The target was a bHLH domain-containing protein from the Solanaceae: MYKRSPLQAQDHVIAERKRREKMGDLFISLSKIVPGLKKLDKSSILGDTIEYMKELQEQVKLLEESKKNIPSALEYNDSNKEHVLGSNKIKVRIMDKSVLINIHCNKQDGMLGRVLVQMEQLHLSVHDMRIMPFGPTNLEISILAQMEDGCCINVHDIVKAIQINILDLVNN

The starting design was an 83-residue minibinder: MSSSEIIENLVIEFKEDGSINLKILPELRKPIKDPEILDEILDLAVKYLGANKEEKKEIIEKIKKEIEKIDDEEFKEIRKKLL

Computed backbone of the complex, before any changes:
């Protein structure tokens, strides 16, 4: 008479071992992904993983803020600028501490004074400013400036300040 | 900081292409005593850009009169050298 081993009991043991192996494999995978692990116990790996995720979230936030300063402005310039299709009246380029600003605007009393005041408020030292007629009612203003010590403004901040304080569409 | 002085010793160049350059001389970074003089000069410069030949002559003379109101002897000496 053949004696069969209980297959259900053996399946349960095998299933439990597979679960333990999967858990171990997951921690091994985390240890390969997370840099600078202090200890290899499960609690330390999870703690370091949480800190690493927080650091990555901060880096994503910083990268998202920096994208506003570079790719969008360059992509708009080629197709629409020569025909004045709207909102793109201001171009700002920053290289190290040098700032180049181009403004296309209507002639307005007190405009140049406001431009100089705004540059000072942004902590930009103007070296040269060229004003050129652009049609009968418009100007092109080109500004070469230097960032003052401790100035950390970006392109978006300069464009926004010029739009609000110089190209203010509500009043002028 | 927001009540800062406007510190500019300006050279106004009237270019042959009809443009104007404002250059700031770093060695003469002194406050202009009367900011209304600067505002008037800058507004006259804008009017120059759209003016005819006779009006341009009149505007230049008005600008010279406003510049003479600036009470800064070092500025006056440098202006003589540049003009």
């Amino acid at each position: 008479m053949y004696k069969r081993s209980p297959l259900q009991a053996q399946d349960h043991v095998i299933a439990e071992r597979k679960r333990r192996e999967k858990m171990g494999d997951l921690f091994i995978s985390l240890s390969k992904i997370v840099p600078g692990l202090k200890k290899l116990d499960k609690s330390s790996i999870l703690g370091d993983t949480i800190e690493y995720m927080k650091e990555l979230q901060e880096q994503v936030k910083l990268l998202e803020e920096s994208k506003k300063n570079i790719p969008s402005a360059l992509e708009y310039n080629d197709s629409n600028k020569e025909h004045v299709l709207g909102s793109n009246k201001i171009k700002v380029r920053i290289m190290d501490k040098s700032v180049l600003i181009n403004i296309h605007c209507n002639k307005q009393d007190g405009m140049l004074g406001r431009v100089l005041v705004q540059m000072e408020q942004l902590h930009l030292s103007v070296h040269d400013m060229r004003i050129m007629p652009f049609g009968p009612t418009n100007l092109e203003i080109s500004i070469l400036a230097q960032m003052e010590d401790g100035c950390c403004i970006n392109v978006h901040d300069i464009v926004k300040a010029i739009q609000i304080n110089i190209l203010d569409l509500v009043n002028n | 900081m927001s009540s800062s002085e406007i510190i500019e010793n300006l050279v106004i160049e009237f270019k042959e292409d009809g443009s104007i350059n404002l250059k700031i001389l770093p060695e003469l970074r002194k406050p202009i005593k009367d900011p209304e003089i600067l505002d008037e000069i800058l507004d006259l410069a804008v009017k120059y850009l759209g003016a005819n030949k006779e009006e341009k002559k009149e505007i230049i003379e008005k600008i010279k009169k406003e510049i003479e109101k600036i009470d800064d002897e070092e500025f006056k000496e440098i202006r003589k050298k540049l003009l």

The site combined a β-strand edge on the target with a neighbouring helix and loop. The binder's third strand lay along that edge, its Ile20 and Leu22 making backbone hydrogen bonds with target Ile131 and Met129, while binder Asp17, Ser19 and Asn21 gathered around target Arg130. The binder's first helix brought Leu42 and Val46 against target Leu112, and Leu49 against target Ile131. All structures and binding changes here were computed, and none was measured.

The first mutant, E5W, replaced a glutamate in the binder's first strand that had no persistent contact with the target. It was predicted to bind worse than the starting design, which remained the baseline. The mutant could not be placed reliably on the target, so no contact explained the loss.

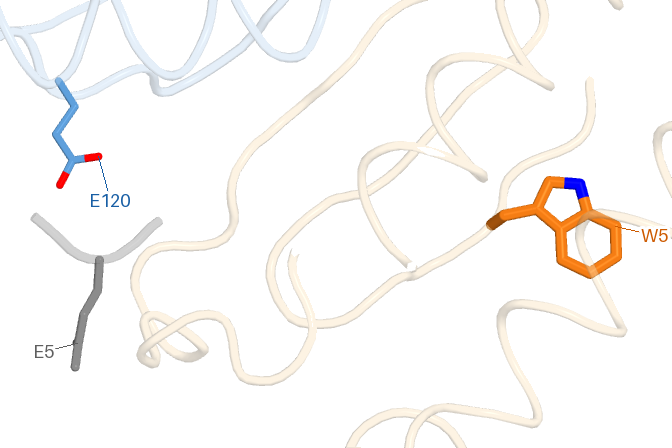
E5W overlaid on the baseline pose near target Glu120, with the old side chain in gray, the new one in orange and the target residue in blue. Dashes in these pictures mark polar contacts in a single prediction; the discussion ignores those that don't recur across predictions.

N52S changed a binder loop residue with no regular partner on the target. The substitution was predicted to be tolerated, without clear gain, and was not kept. Ser52 stayed out of the interface too. Elsewhere, binder Asn21 stopped resting against target Arg130, apparently at little cost.

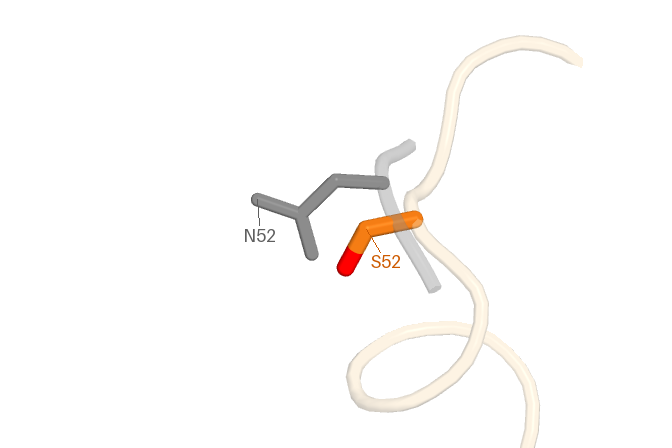
N52S, with no target residue close enough to draw.

Next, E5L, I20V and R29K were made together. In the binder, Glu5 lay outside the interface, Ile20 paired with target Ile131, and the loop residue Arg29 hydrogen-bonded to target Ser125. The predicted effect was negative, and the baseline stood. Val20 preserved the backbone pairing, but neither Leu5 nor Lys29 engaged the target. The missing hydrogen bond or the loss of Glu5 could have contributed, but this mutant did not separate them.

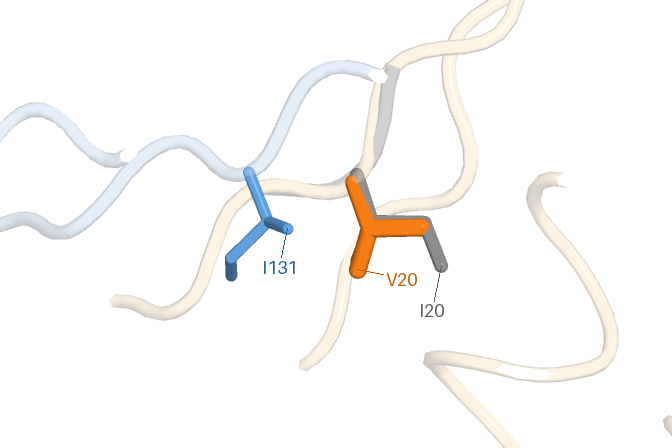
I20V beside target Ile131.

D17Q, L22M and R29S altered the binder's pairing strand and two loops. Asp17 had formed a salt bridge with target Arg130, Leu22 had nestled against target Met129 and Ile131, and Arg29 had reached target Ser125. The combination was predicted to be severely damaging and was discarded. No dependable binding mode emerged. Glutamine cannot make a salt bridge and methionine is more flexible than leucine, so polar and hydrophobic contacts may have suffered together.

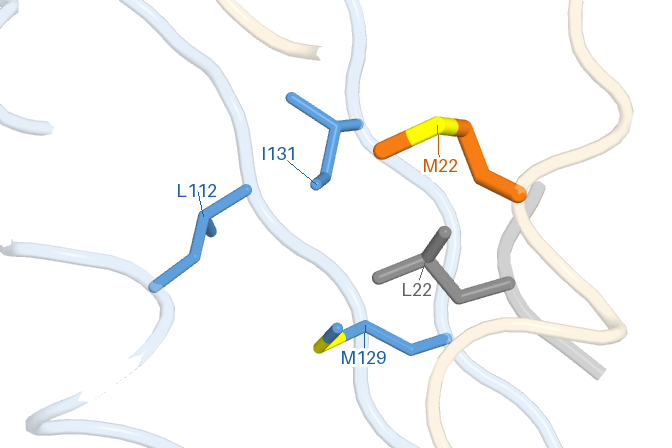
L22M among target Leu112, Met129 and Ile131.

Another mutant combined I20V, R29K and A45V. Binder Ile20 and Arg29 had bonded to target Ile131 and Ser125, whereas Ala45, in the first helix, had no lasting contact. This design was predicted to bind better and became the baseline, with all three substitutions. Val20 kept the pairing and Lys29 again found no partner, but Val45 now leaned on target Leu112. The larger side chain plausibly extended the hydrophobic patch around that leucine. However, the earlier mutant with I20V and R29K also carried E5L, so the comparison did not isolate A45V.

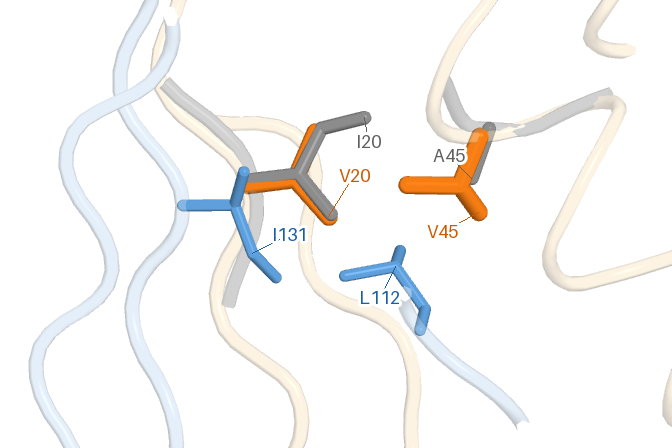
I20V and A45V with target Leu112 and Ile131.

L49Q lay one helical turn further along the binder, where Leu49 sat against target Ile131 and Leu139. It was predicted to destabilize the complex greatly and was dropped. The mutant's position on the target was uncertain, but the likely difficulty was burying a polar amide against side chains that could offer it no hydrogen bonds.

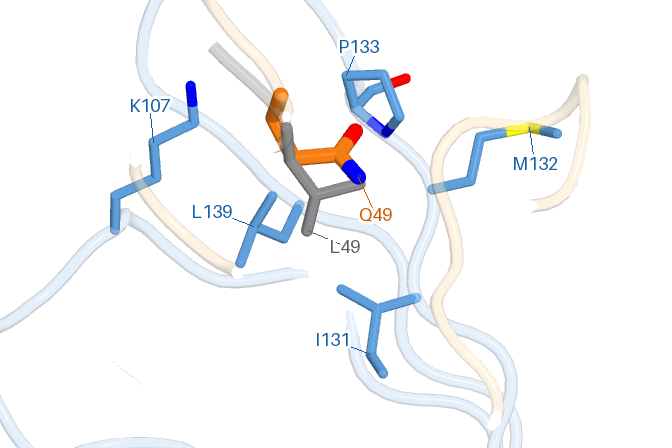
L49Q overlaid on the baseline pose, with target Lys107, Ile131, Met132, Pro133 and Leu139.

S19D, V20L and K23H all fell in the binder's third strand. Ser19 had hydrogen-bonded to target Arg130 and touched Met132, Val20 had paired with target Ile131, and Lys23 had grazed target His127 and Asp128. Predicted binding was far worse, so none was retained. No trustworthy arrangement was found. An aspartate near Arg130 might have seemed attractive, but any benefit was presumably outweighed by a poor fit somewhere along the strand.

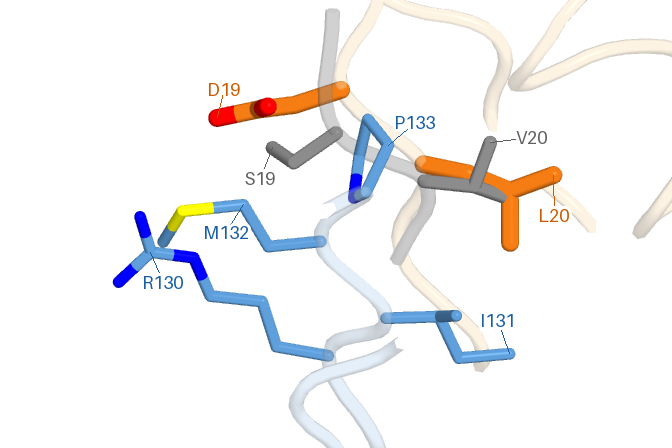
S19D and V20L opposite target Arg130, Ile131, Met132 and Pro133.

V20L was then made alone, at the binder residue whose backbone paired with target Ile131. The predicted effect was strongly negative, and valine stayed. The complex was poorly defined, and this substitution was enough to account for the preceding result. Valine and isoleucine branch at the β-carbon and favour an extended strand, while leucine branches further out and may have disturbed the shape needed for pairing.

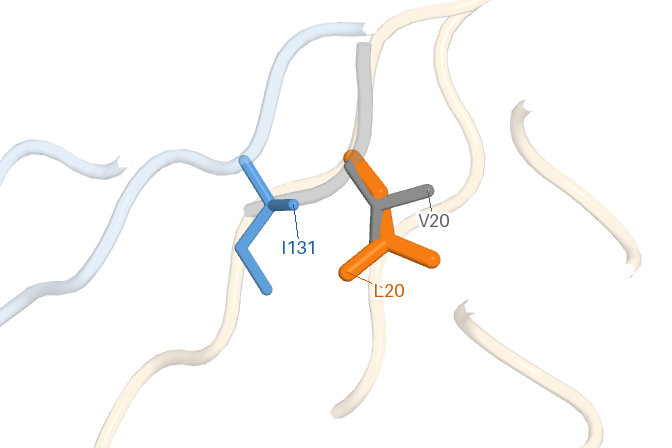
V20L next to target Ile131.

V20R put a long, charged side chain at the same binder position, opposite target Ile131. It was predicted to be highly damaging and was set aside. Its contacts could not be assigned reliably. Arginine lacks β-branching, and its charge probably sat poorly in these largely hydrophobic surroundings.

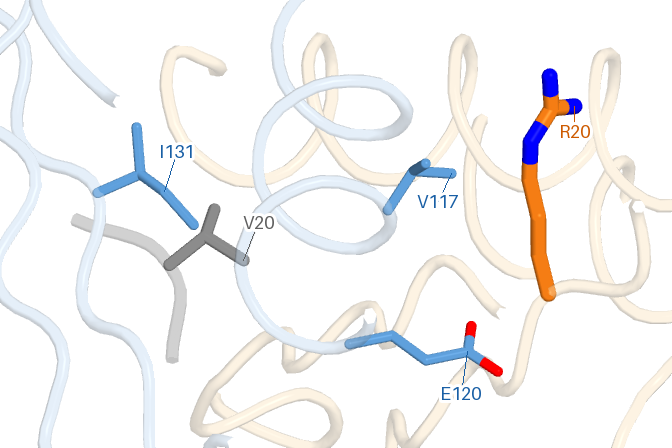
V20R overlaid on the baseline pose, with target Val117, Glu120 and Ile131.

S3I changed a serine in the binder's first strand, clear of the target. It was predicted to be tolerated, with binding about the same, and the baseline held. Ile3 found no partner either, which probably explained the indifference.

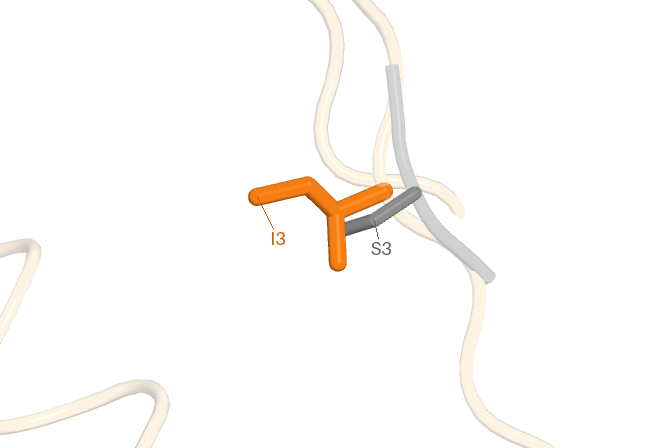
S3I, with no target residue nearby to show.

V20I restored the binder's original residue at the backbone pairing with target Ile131. The predicted effect was neutral, so Val20 remained. Isoleucine made the same pairing, supporting the idea that β-branched shape mattered more than exact size. It also suggested that I20V had contributed little to the earlier gain.

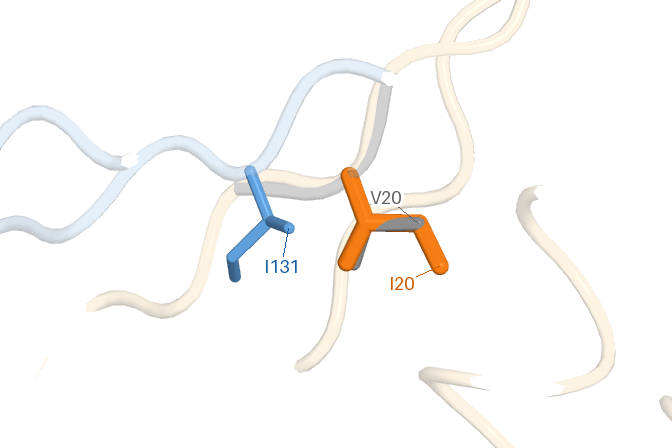
V20I alongside target Ile131.

L22F, L42Q and G50A spanned the binder's strand and helix. Leu22 had lain against target Met129 and Ile131, Leu42 had met target Leu112, and Gly50 had just brushed target Lys107. The mutant was predicted to bind much worse and was rejected. It had no well-defined placement. Phenylalanine may have crowded the interface, or glutamine spoiled the hydrophobic patch, though a cost from alanine could not be excluded.

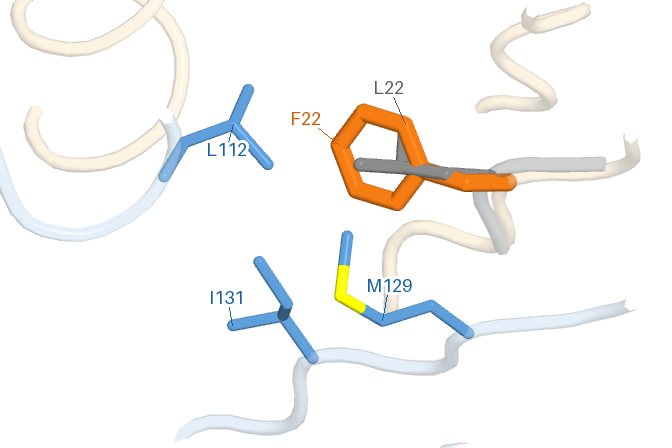
L22F with target Leu112, Met129 and Ile131.

V20L, L22I and D43S came next. Binder Val20 and Leu22 had paired with target Ile131 and Met129, while the helix residue Asp43 had hydrogen-bonded to the backbone of target Gly110. Together they were predicted to destabilize the complex severely, leaving the baseline unchanged. No convincing interface was modelled. Since V20L alone had been so damaging, little could be inferred about the other two.

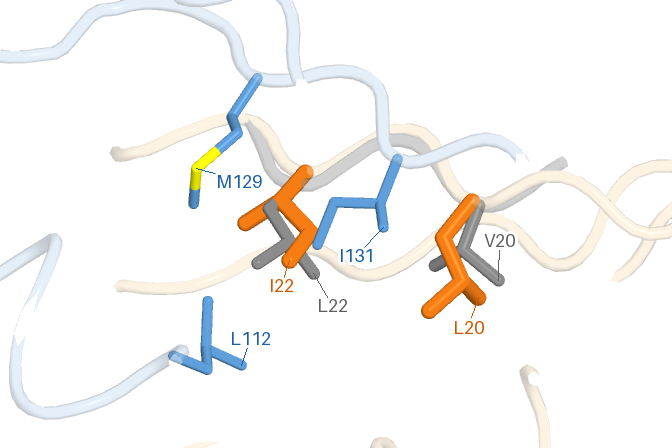
L22I and V20L facing target Leu112, Met129 and Ile131.

D17Y, G18M and V20E changed the approach to the binder's third strand and the strand itself. Asp17 had made the salt bridge to target Arg130, Gly18 had lightly touched target Pro133, and Val20 had paired with target Ile131. The predicted effect was sharply negative, and the mutant was abandoned. Its binding geometry was unresolved. The lost charge pair, added bulk at the glycine and an acid at position 20 were all plausible causes.

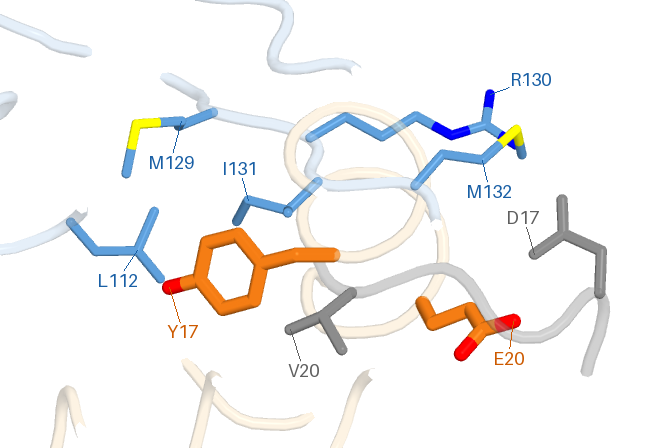
V20E and D17Y overlaid on the baseline pose, with target Leu112, Met129, Arg130, Ile131 and Met132.

L10I exchanged a leucine for its isomer in the binder's second strand, where Leu10 had no sustained target contact. It was predicted to be highly advantageous and became the baseline. Ile10 made only glancing contact with Leu116 on the target helix, and binder Ser19 no longer lay against target Arg130. These small changes did not explain so large a gain. Possibly the β-branched residue steadied the binder's sheet and so helped position the pairing strand.

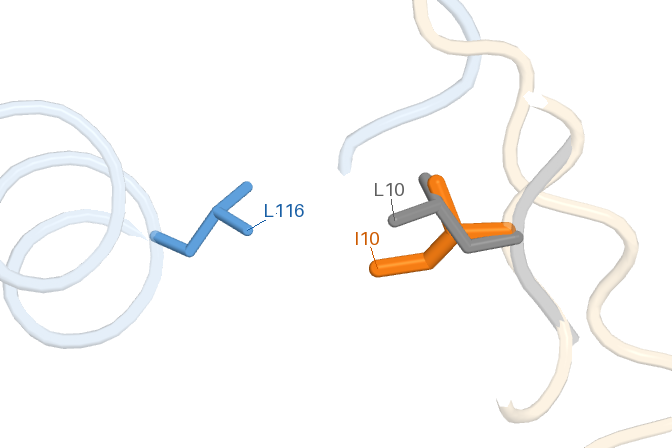
L10I near target Leu116.

S3I was made again on this baseline, in which binder Ser3 still lay away from the target. Predicted binding hardly changed, and serine was kept. Ile3 again appeared too remote from the interface to matter.

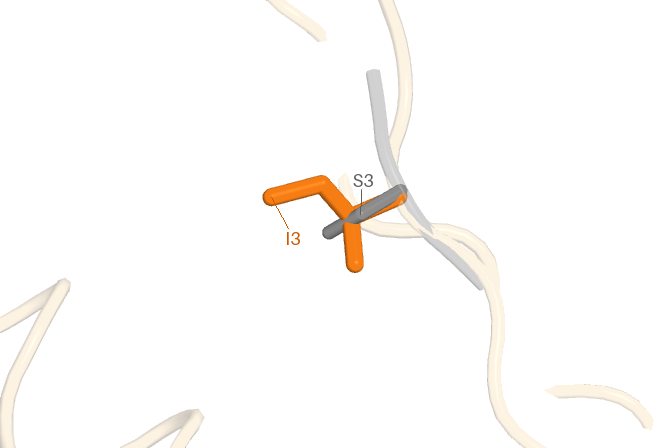
S3I, with the baseline overlaid on the mutant's pose and no target residue in range.

The best design carried L10I, I20V, R29K and A45V, had a confidently modelled interface, and was predicted to bind far better than the start: MSSSEIIENIVIEFKEDGSVNLKILPELKKPIKDPEILDEILDLVVKYLGANKEEKKEIIEKIKKEIEKIDDEEFKEIRKKLL

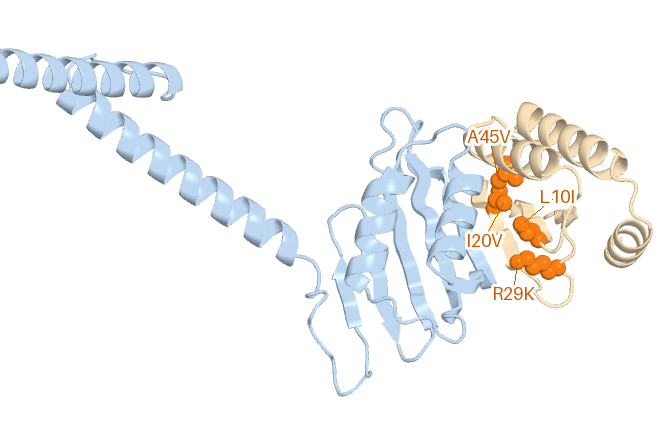
The final complex, with the target in pale blue, the binder in pale orange and the side chains that differ from the start as orange spheres.

Overall, the predictions favoured a binder that extended the target's sheet, with the backbones of binder Val20, Leu22 and Ile24 bonded to target Ile131, Met129 and His127. Position 20 wanted a β-branched hydrophobic residue, either valine or isoleucine. Along this edge, binder Leu22 covered target Met129 and Ile131, and binder Ile24 met target Val126. Binder Ser19 touched target Met132, while acidic Asp17 and polar Asn21 engaged target Arg130. The case for keeping Asp17, Ser19 and Leu22 was less direct, since they were changed only in combinations.

On the binder's helix, the predictions favoured an aliphatic face, with Leu42, Val45 and Val46 around target Leu112 and Leu49 against target Ile131 and Leu139, flanked by binder Asp43 bonding to the backbone of target Gly110. At binder position 10, they much preferred isoleucine to leucine. The clearest things to avoid were leucine or arginine at position 20 and glutamine at position 49, followed by tryptophan in place of Glu5. The substitutions tried at the outlying positions 3 and 52 made little predicted difference.